Interviewer: The target is a bacterial DUF4372 domain-containing protein: MIMPTKHTHFSESLLGFGGYLLKMINSKRTVDSLWNEYQKDLSRKNYTAKHNFDNFLLTLVFLHSVGAIEERGGGVVKCS

The starting antibody Fv, numbered sequentially along each chain, is: VH: EVTLKESGPALVKPTQTLTLTCTFSGFSKLQQFMAKGWIRQPPGKALEWLANIWVFGSKSYNPSLKNRLTISKDTSKNQVVLTMTNMDPVDTATYYCARIFRRAFDVWGQGTMVTVSS VL: DIQMTQSPSSLSASVGDRVTITCLASEDIDNYLAWYQQKPGKAPKLLIYAASSLQSGVPSRFSGSGSGTDYTLTISSLQPEDFATYYCQQSYNDLFTFGGGTKVEIK

Computed backbone of the complex, before any changes:
């Protein structure tokens, strides 16, 4: 059985998905609106990597931990 | 199964500070980052939103009460804490904590009744 | 602050009736609206999120509609367990607001 190791595939997936999400955060975005826009891009094939909501949250946690985003109220903004 | 439970004193004297703790269980490690809120309801009256704590710890407060409210979280204990200063009999209410998902309160605690009386 | 005006404040209805509850926002809330049901002595229960999306486990007789400032909860055929108080709530901004509630009573 080929089960990707969570650290290897997750790390690569996190970097790619994180870059995608950062491009979408062009102003303050609610977490839910960002998730909804990702779902739309997925359905329109503007982005093809499939992630569940837990992976989406983990990606945001990662971006926040490295200082790429910050939280303002119920939304996120890109750090300069 | 995801559950939330409020705990704190049932009786508080006027001018005292109320501290309420929301303990959540059945959450995955990542789901503990989901936003939480506090809502109160005076007996026989409407729901009143108090405060939210968001995914990364930013906070939002009811503007009419913001000078009296503090919300915080302790992810190591799976807890969210609300502090409300200078309690008055008009603050007598049932206090609820709830999880926020899709900008709605999708999971609620059972509520805890707080009476403010001399 | 976004004010939420709910109407009617109470109504009486019979089992099988179609019930409609209205919620008006003081400004455009772009479908960031939820509906809750609350029975006496119990915590509220989420029925509808995002104005029209049915929460998992909620009967299909409940529906939400509207846009902009005007929103409606409809119960297509009232059941005995639907006698409760209903609240709308906006989440457009970070300062959530509930409506005043609508008590649905048996006629």
């Amino acid at each position: 059985m080929i089960m990707p190791t969570k650290h290897t595939h997750f790390s690569e997936s996190l970097l790619g998905f994180g870059g995608y999400l950062l491009k979408m955060i062009n102003s303050k975005r609610t977490v839910d609106s960002l998730w909804n826009e990702y779902q739309k891009d997925l359905s329109r094939k503007n982005y093809t990597a499939k992630h569940n909501f837990d992976n989406f949250l983990l990606t945001l946690v990662f971006l926040h931990s490295v200082g790429a985003i910050e939280e303002r109220g119920g939304g996120v903004v890109k750090c300069s | 199964e995801v559950t939330l439970k409020e705990s704190g004193p049932a009786l508080v004297k006027p001018t005292q500070t109320l501290t309420l703790t929301c303990t959540f269980s059945g959450f995955s490690k990542l789901q503990q980052f989901m936003a939480k809120g506090w809502i109160r309801q005076p007996p026989g009256k409407a729901l009143e939103w108090l405060a939210n704590i968001w995914v990364f710890g930013s906070k939002s407060y009811n503007p009419s009460l913001k000078n009296r409210l503090t919300i915080s979280k302790d992810t190591s204990k799976n807890q969210v804490v609300l502090t409300m200063t200078n309690m008055d009999p008009v603050d007598t209410a049932t206090y609820y904590c709830a999880r926020i998902f899709r900008r709605a309160f999708d999971v609620w605690g059972q509520g805890t009744m707080v009476t403010v009386s001399s | 602050d976004i004010q939420m005006t709910q109407s009617p404040s109470s109504l009486s209805a019979s089992v099988g009736d179609r019930v409609t509850i209205t919620c008006l926002a003081s400004e455009d809330i772009d479908n960031y609206l939820a509906w809750y049901q609350q029975k006496p002595g119990k915590a509220p229960k989420l029925l509808i999120y995002a104005a029209s999306s049915l929460q998992s486990g909620v009967p299909s007789r409940f529906s939400g509609s509207g846009s902009g400032t005007d929103y409606t909860l409809t119960i297509s055929s009232l059941q005995p367990e639907d006698f409760a108080t209903y609240y709308c709530q906006q989440s457009y901004n970070d300062l959530f607001t509930f409506g005043g509630g609508t008590k649905v009573e048996i006629k």

Designer: All structures and binding effects here come from computational prediction, not laboratory measurement.

Interviewer: With H: and L: marking the binder's heavy and light chains, and target residues unprefixed, the first round is H:G57A. The glycine's backbone hydrogen-bonds to E71. Can I order this without losing binding?

Designer: Predicted binding holds steady, so the starting design remains the incumbent, our running best. Alanine keeps the backbone bond, which needs no particular side chain, though some polar contacts elsewhere disappear.

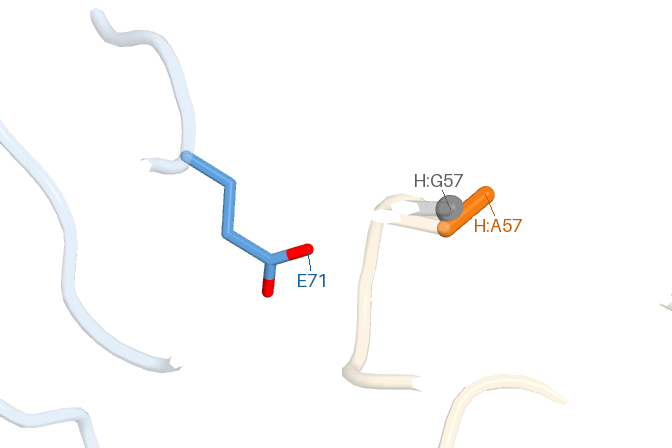
H:G57A beside E71, with the old side chain gray, the new one orange and target residues blue. Each close-up shows one of several predicted models, with close polar atoms joined by dashes; some don't hold up in repeat predictions, and the text doesn't count them.

Interviewer: H:L30 packs against D54 and L58, while L:Y32 grazes S33. What happens to affinity with H:L30H/L:Y32L?

Designer: Predicted affinity barely moves, and the incumbent stays. Histidine covers the same residues, while the light-chain leucine makes no lasting contact. H:S28 gains a hydrogen bond to D54 and H:M34 meets F53, apparently without net benefit.

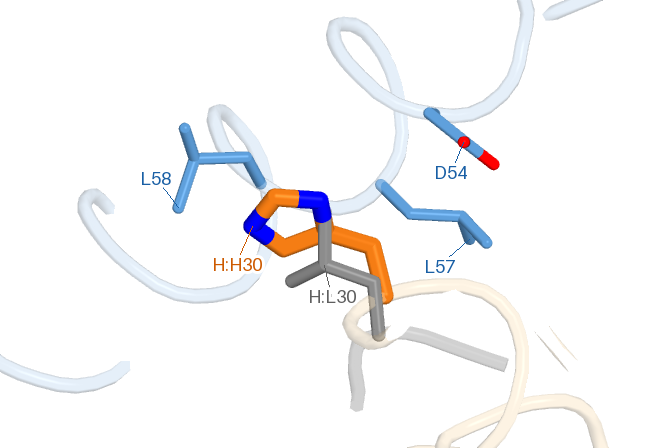
H:L30H with target residues D54, L57 and L58.

Interviewer: H:S28 brushes D54. L:D94 forms a salt bridge with K28, touches G73 and hydrogen-bonds to G74's backbone. Does H:S28M/L:D94N make a better binder?

Designer: No, it is predicted to be worse, and is dropped. No reliable binding arrangement emerges. Removing the charge facing K28 may hurt, but either replacement could be responsible.

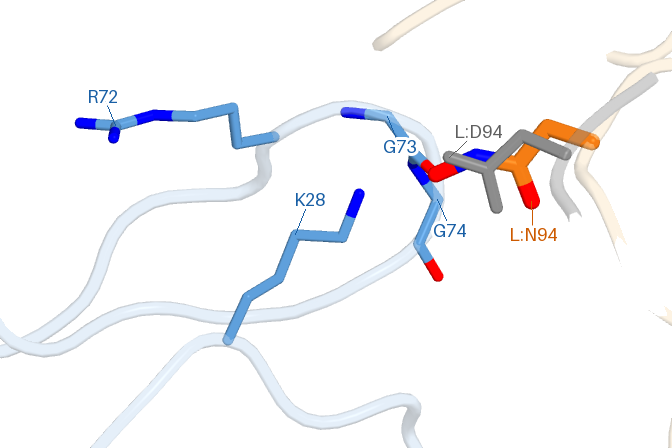
L:D94N with target residues K28, R72, G73 and G74.

Interviewer: H:S58 rests against E71, bonds to it through backbone and side chain, and also bonds to G73's backbone. Is H:S58T safe to order?

Designer: Binding is expected to hold, leaving the incumbent in place. Threonine preserves the E71 contacts, probably because it also has a hydroxyl. The G73 bond, H:W54's contact with G73 and L:D94's polar contacts go.

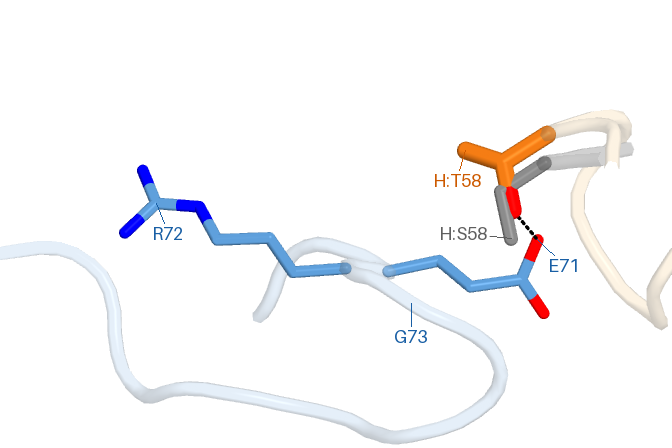
H:S58T with target residues E71, R72 and G73.

Interviewer: H:W54 lies against E71, G73 and G74. What does H:W54H do to affinity?

Designer: Computed affinity falls, so tryptophan stays. The variant cannot be placed confidently. Glycines leave the backbone exposed, and a broad indole ring may cover it better than histidine's smaller ring.

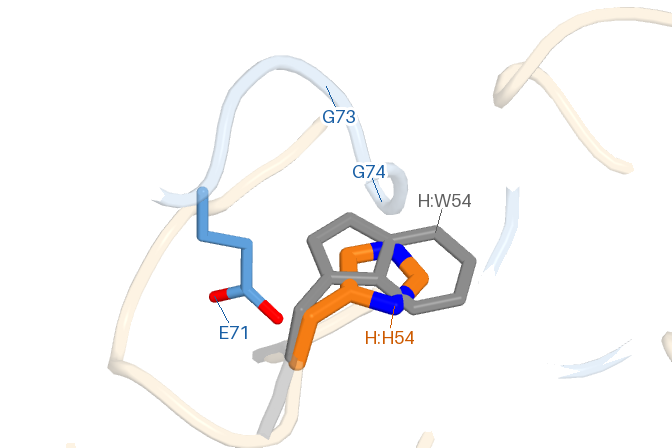
H:W54H with target residues E71, G73 and G74.

Interviewer: H:R103 contacts T30, and its backbone bonds to D32. Does H:R103H improve the binder?

Designer: No, it is predicted to be about the same, and isn't kept. Histidine retains both contacts and adds a hydrogen bond to T30. Gains at D54 and F53 may be offset by polar contacts lost at K28, G73 and G74.

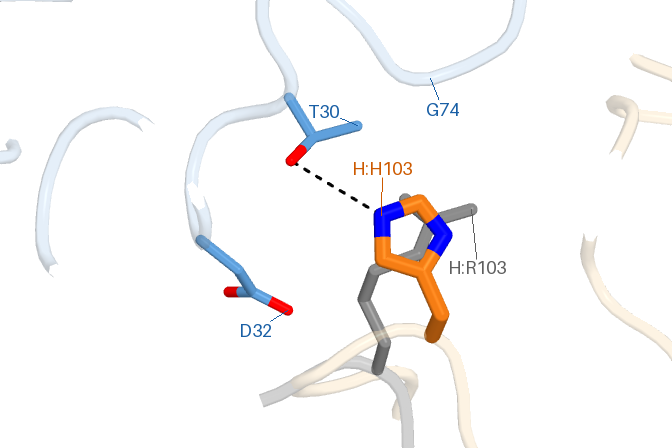
H:R103H with target residues T30, D32 and G74.

Interviewer: In H:Q32A/H:S58T/L:S53N/L:N93S, only H:S58 starts with steady contacts, at E71 and G73. Can I order this without sacrificing binding?

Designer: Yes, modelled binding is level, though the incumbent stands. Threonine again holds E71 without the G73 bond, and L:D94 loses its G74 bond. The other replacements stay off the target, which probably explains their tolerance.

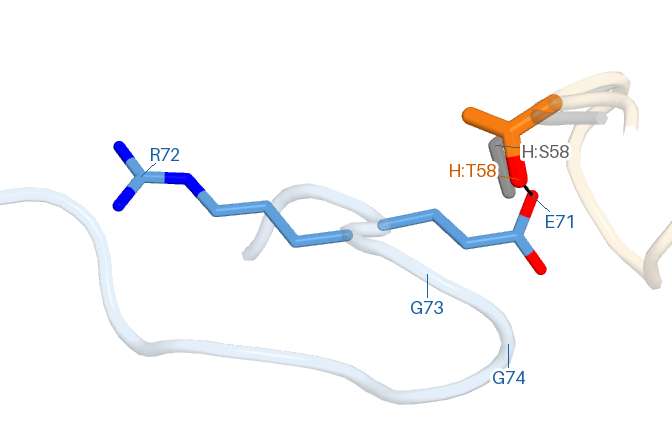
H:S58T with target residues E71 through G74.

Interviewer: L:Y32 only skims S33. How does affinity respond to L:Y32N?

Designer: It holds steady in the prediction, so nothing is adopted. Asparagine, like leucine earlier, makes no stable contact, suggesting this position contributes little.

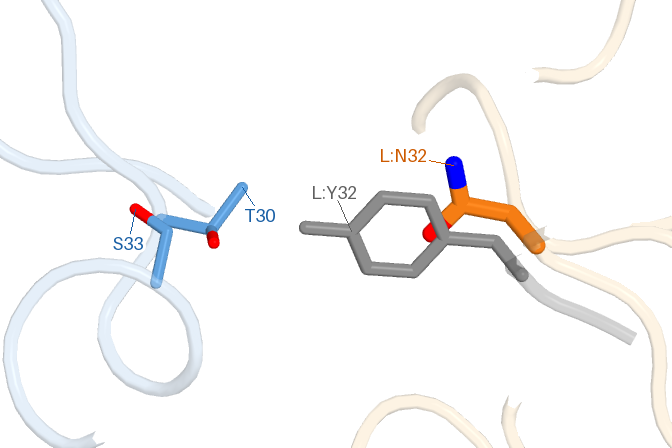
L:Y32N with target residues T30 and S33.

Interviewer: H:L30 touches D54 and L58, H:W54 covers E71, G73 and G74, H:G57 bonds to E71, and H:F101 meets F53. Is H:L30Y/H:W54P/H:G57A/H:F101Y a better binder?

Designer: No, a worse one by prediction, and it is set aside. Its placement is uncertain. Proline is a plausible culprit, since it removes the indole and constrains the backbone, but its effect isn't isolated.

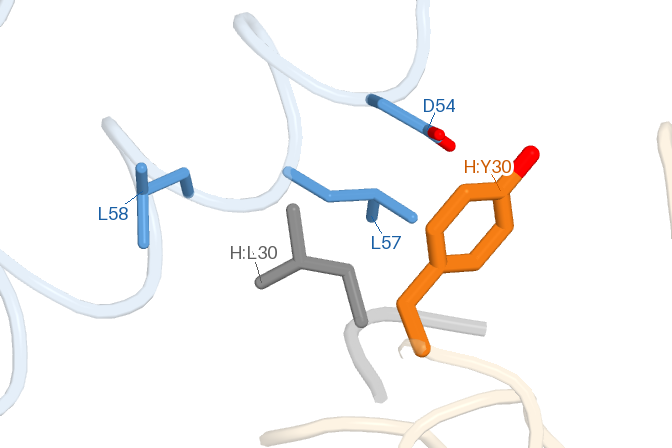
H:L30Y overlaid on the earlier design's pose, near D54, L57 and L58.

Interviewer: H:V55 makes a backbone hydrogen bond to E71. Can I order H:V55R without worrying about binding?

Designer: Yes, binding is predicted to improve, and this becomes the incumbent. Arginine keeps the bond and reaches V31, while H:L30 and H:F33 gain contact with L57. H:S58 loses a hydrogen bond to E71 but settles against G73. The longer side chain may help by reaching nonpolar surface.

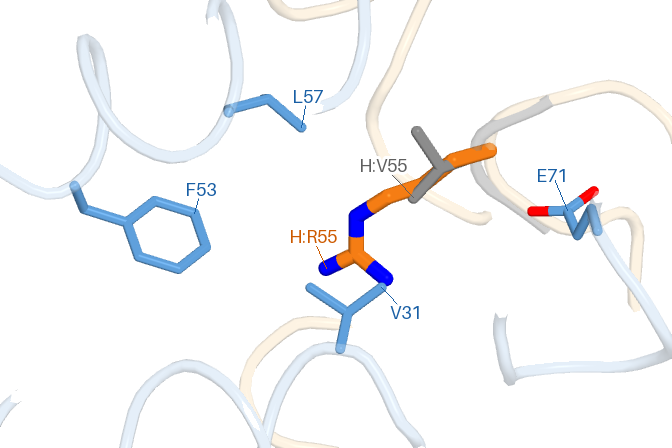
H:V55R with target residues V31, F53, L57 and E71.

Interviewer: H:F56 nestles against the target's L60, V61, H64 and E71, with a backbone bond to E71. H:S58 engages E71 and G73. What happens to affinity with H:F56I/H:S58R?

Designer: Predicted affinity falls sharply, and the pair is rejected. There is no dependable complex to inspect. Losing the aromatic ring, crowding serine's small site, or both could explain it.

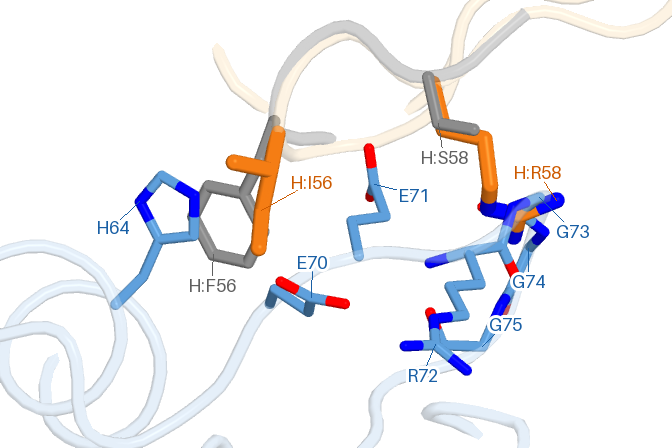
H:F56I/H:S58R overlaid on the earlier design's pose, near H64 and E70 through G75.

Interviewer: Next is H:R55L/H:S60L/L:N31K/L:N93S. H:R55 contacts V31 and E71, H:S60 grazes G73, and neither asparagine has a steady contact. Does this make a better binder?

Designer: Yes, according to the prediction, and all four carry forward. H:L55 keeps the E71 bond and packs against the target's L57 and L60, while H:L60 covers G73. H:Q31 gains a bond to D54, and H:F33 leaves L57 and V61. Better hydrophobic packing is plausible, though no single replacement can take credit.

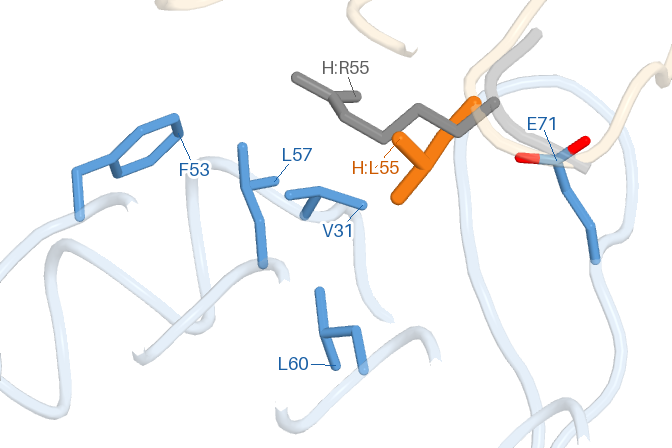
H:R55L with target residues V31, F53, L57, L60 and E71.

Interviewer: H:W54 now covers G73 and G74, and H:G57 still bonds to E71. Could I order H:W54S/H:G57R and keep binding?

Designer: No, expected binding drops steeply, so the incumbent stays. No convincing pose appears. Serine probably cannot cover the glycines, and arginine may crowd the binder's loop.

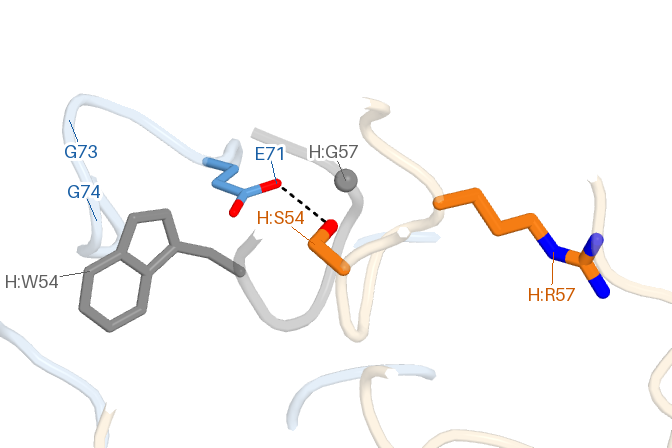
H:W54S/H:G57R with target residues E71, G73 and G74.

Interviewer: H:W54 sits on that glycine pair and H:L60 on G73, while H:A104 and L:Q55 lack steady contacts. Where does affinity go with H:W54Y/H:L60D/H:A104R/L:Q55E?

Designer: Far down in the prediction, and the set is discarded. Tyrosine contacts E71 and both glycines, but aspartate hardly reaches G73, and H:S58 stops packing there. H:R102 trades its backbone bond to D32 for a salt bridge. Poorer coverage of G73 may contribute to the loss.

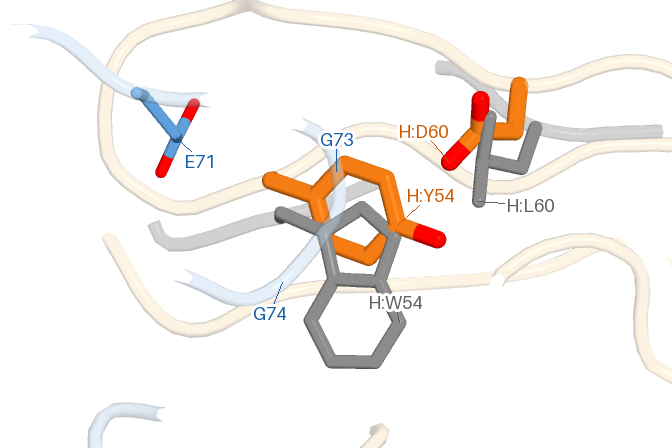
H:W54Y/H:L60D with target residues E71, G73 and G74.

Interviewer: Does H:A104R alone, at a position without steady target contact, make a better binder?

Designer: Yes, predicted binding improves, making it the incumbent. The arginine has no steady contact either, but H:R102 again swaps its backbone bond for a salt bridge with D32, and also bonds to N36. The benefit seems indirect, and the previous round's loss probably involves the other replacements.

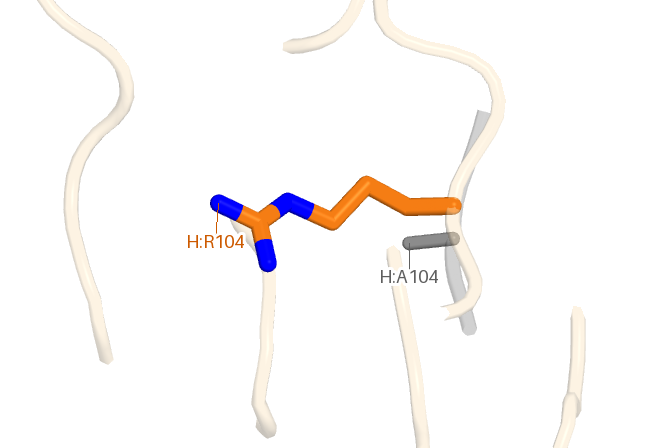
H:A104R, with no target residue close enough to draw.

Interviewer: Neither H:Q32 nor H:F33 now touches the target consistently. Can I safely order H:Q32A/H:F33R?

Designer: Yes, binding is expected to improve, and both join the incumbent. H:R33 packs against V61, perhaps through its hydrocarbon stem, while alanine stays off the target. That contact may help, but the two effects aren't separated.

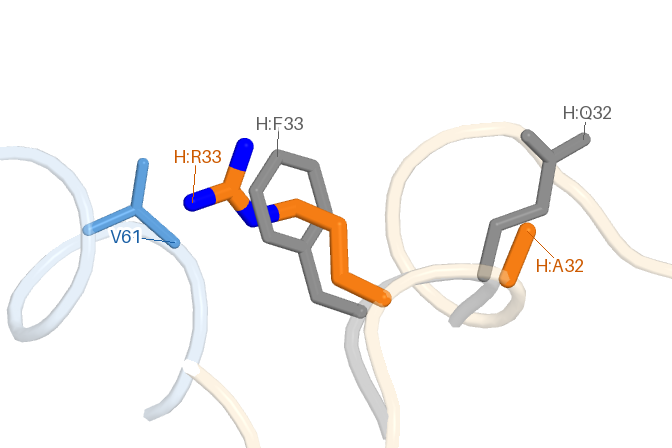
H:Q32A/H:F33R with target residue V61.

Interviewer: L:D94 pairs with K28 and bonds to G74's backbone. What happens to affinity with L:D94E?

Designer: Computed affinity falls a long way, so aspartate stays. Glutamate keeps the salt bridge and touches G73 but loses the G74 bond. Packing of H:S58 against G73 and H:R102 against F53 also goes. With charge unchanged, the extra length probably disturbs the fit.

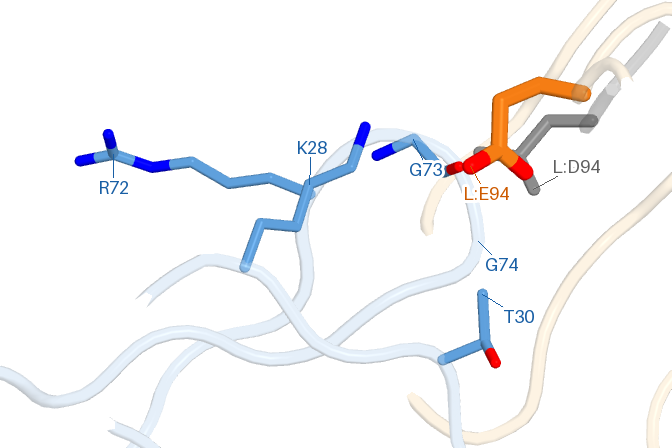
L:D94E with target residues K28, T30, R72, G73 and G74.

Interviewer: H:L30 lies against D54, L57 and L58, and H:W54 against G73 and G74. Does H:L30G/H:W54E improve the binder?

Designer: No, it is predicted to be much worse and isn't adopted. The bound arrangement is unresolved. Both replacements remove nonpolar bulk, and glutamate may also repel E71.

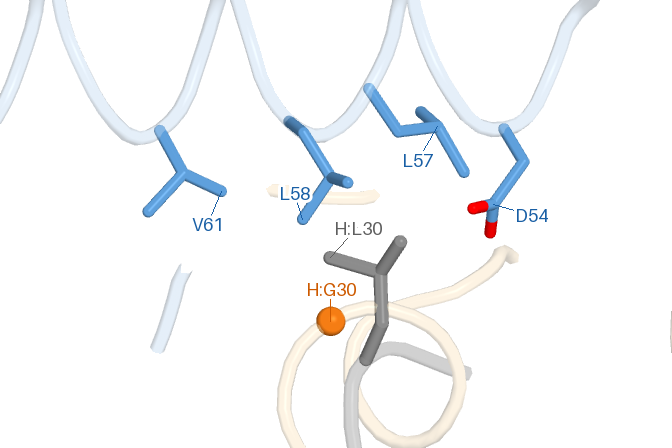
H:L30G with target residues D54, L57, L58 and V61.

Interviewer: Which design comes out best overall?

Designer: The one carrying H:Q32A/H:F33R/H:V55L/H:S60L/H:A104R/L:N31K/L:N93S. It is predicted to bind far better than the start, with a confidently modelled interface: VH: EVTLKESGPALVKPTQTLTLTCTFSGFSKLQARMAKGWIRQPPGKALEWLANIWLFGSKLYNPSLKNRLTISKDTSKNQVVLTMTNMDPVDTATYYCARIFRRRFDVWGQGTMVTVSS VL: DIQMTQSPSSLSASVGDRVTITCLASEDIDKYLAWYQQKPGKAPKLLIYAASSLQSGVPSRFSGSGSGTDYTLTISSLQPEDFATYYCQQSYSDLFTFGGGTKVEIK

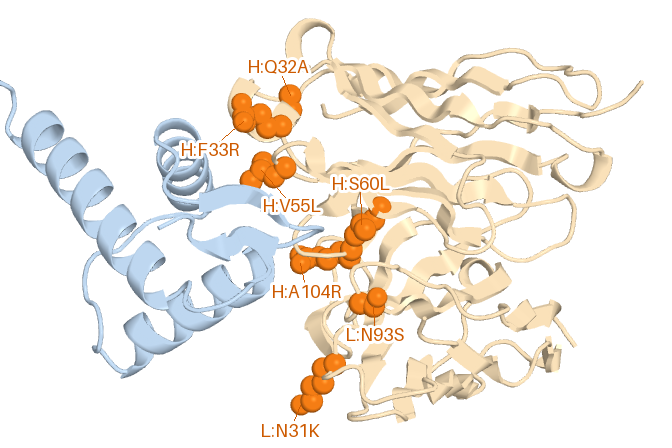
The final complex, with the target pale blue, the binder pale orange and side chains changed from the start as orange spheres.

Interviewer: What does this target want from a binder?

Designer: The predictions favor a CDR-H2 loop whose backbone, from H:L55 to H:S58, hydrogen-bonds to E71 on a target strand. Around it they favor aromatic H:F56 against the helix bearing V61 and H64, a small hydroxyl side chain at H:S58, and broad H:W54 with nonpolar H:L60 over the glycine loop.

On the helices, H:L30, H:R33 and H:F101 supply packing, H:Q31 bonds to D54, and positive H:R102 pairs with D32, apparently helped by H:R104. H:R103 rests on T30 and D32, and short, acidic L:D94 suits K28 and G74.

The predictions argue against lengthening that aspartate or replacing H:W54. Stripping bulk from H:L30, H:F56 or H:L60 also looks risky, though that evidence comes only from combined replacements.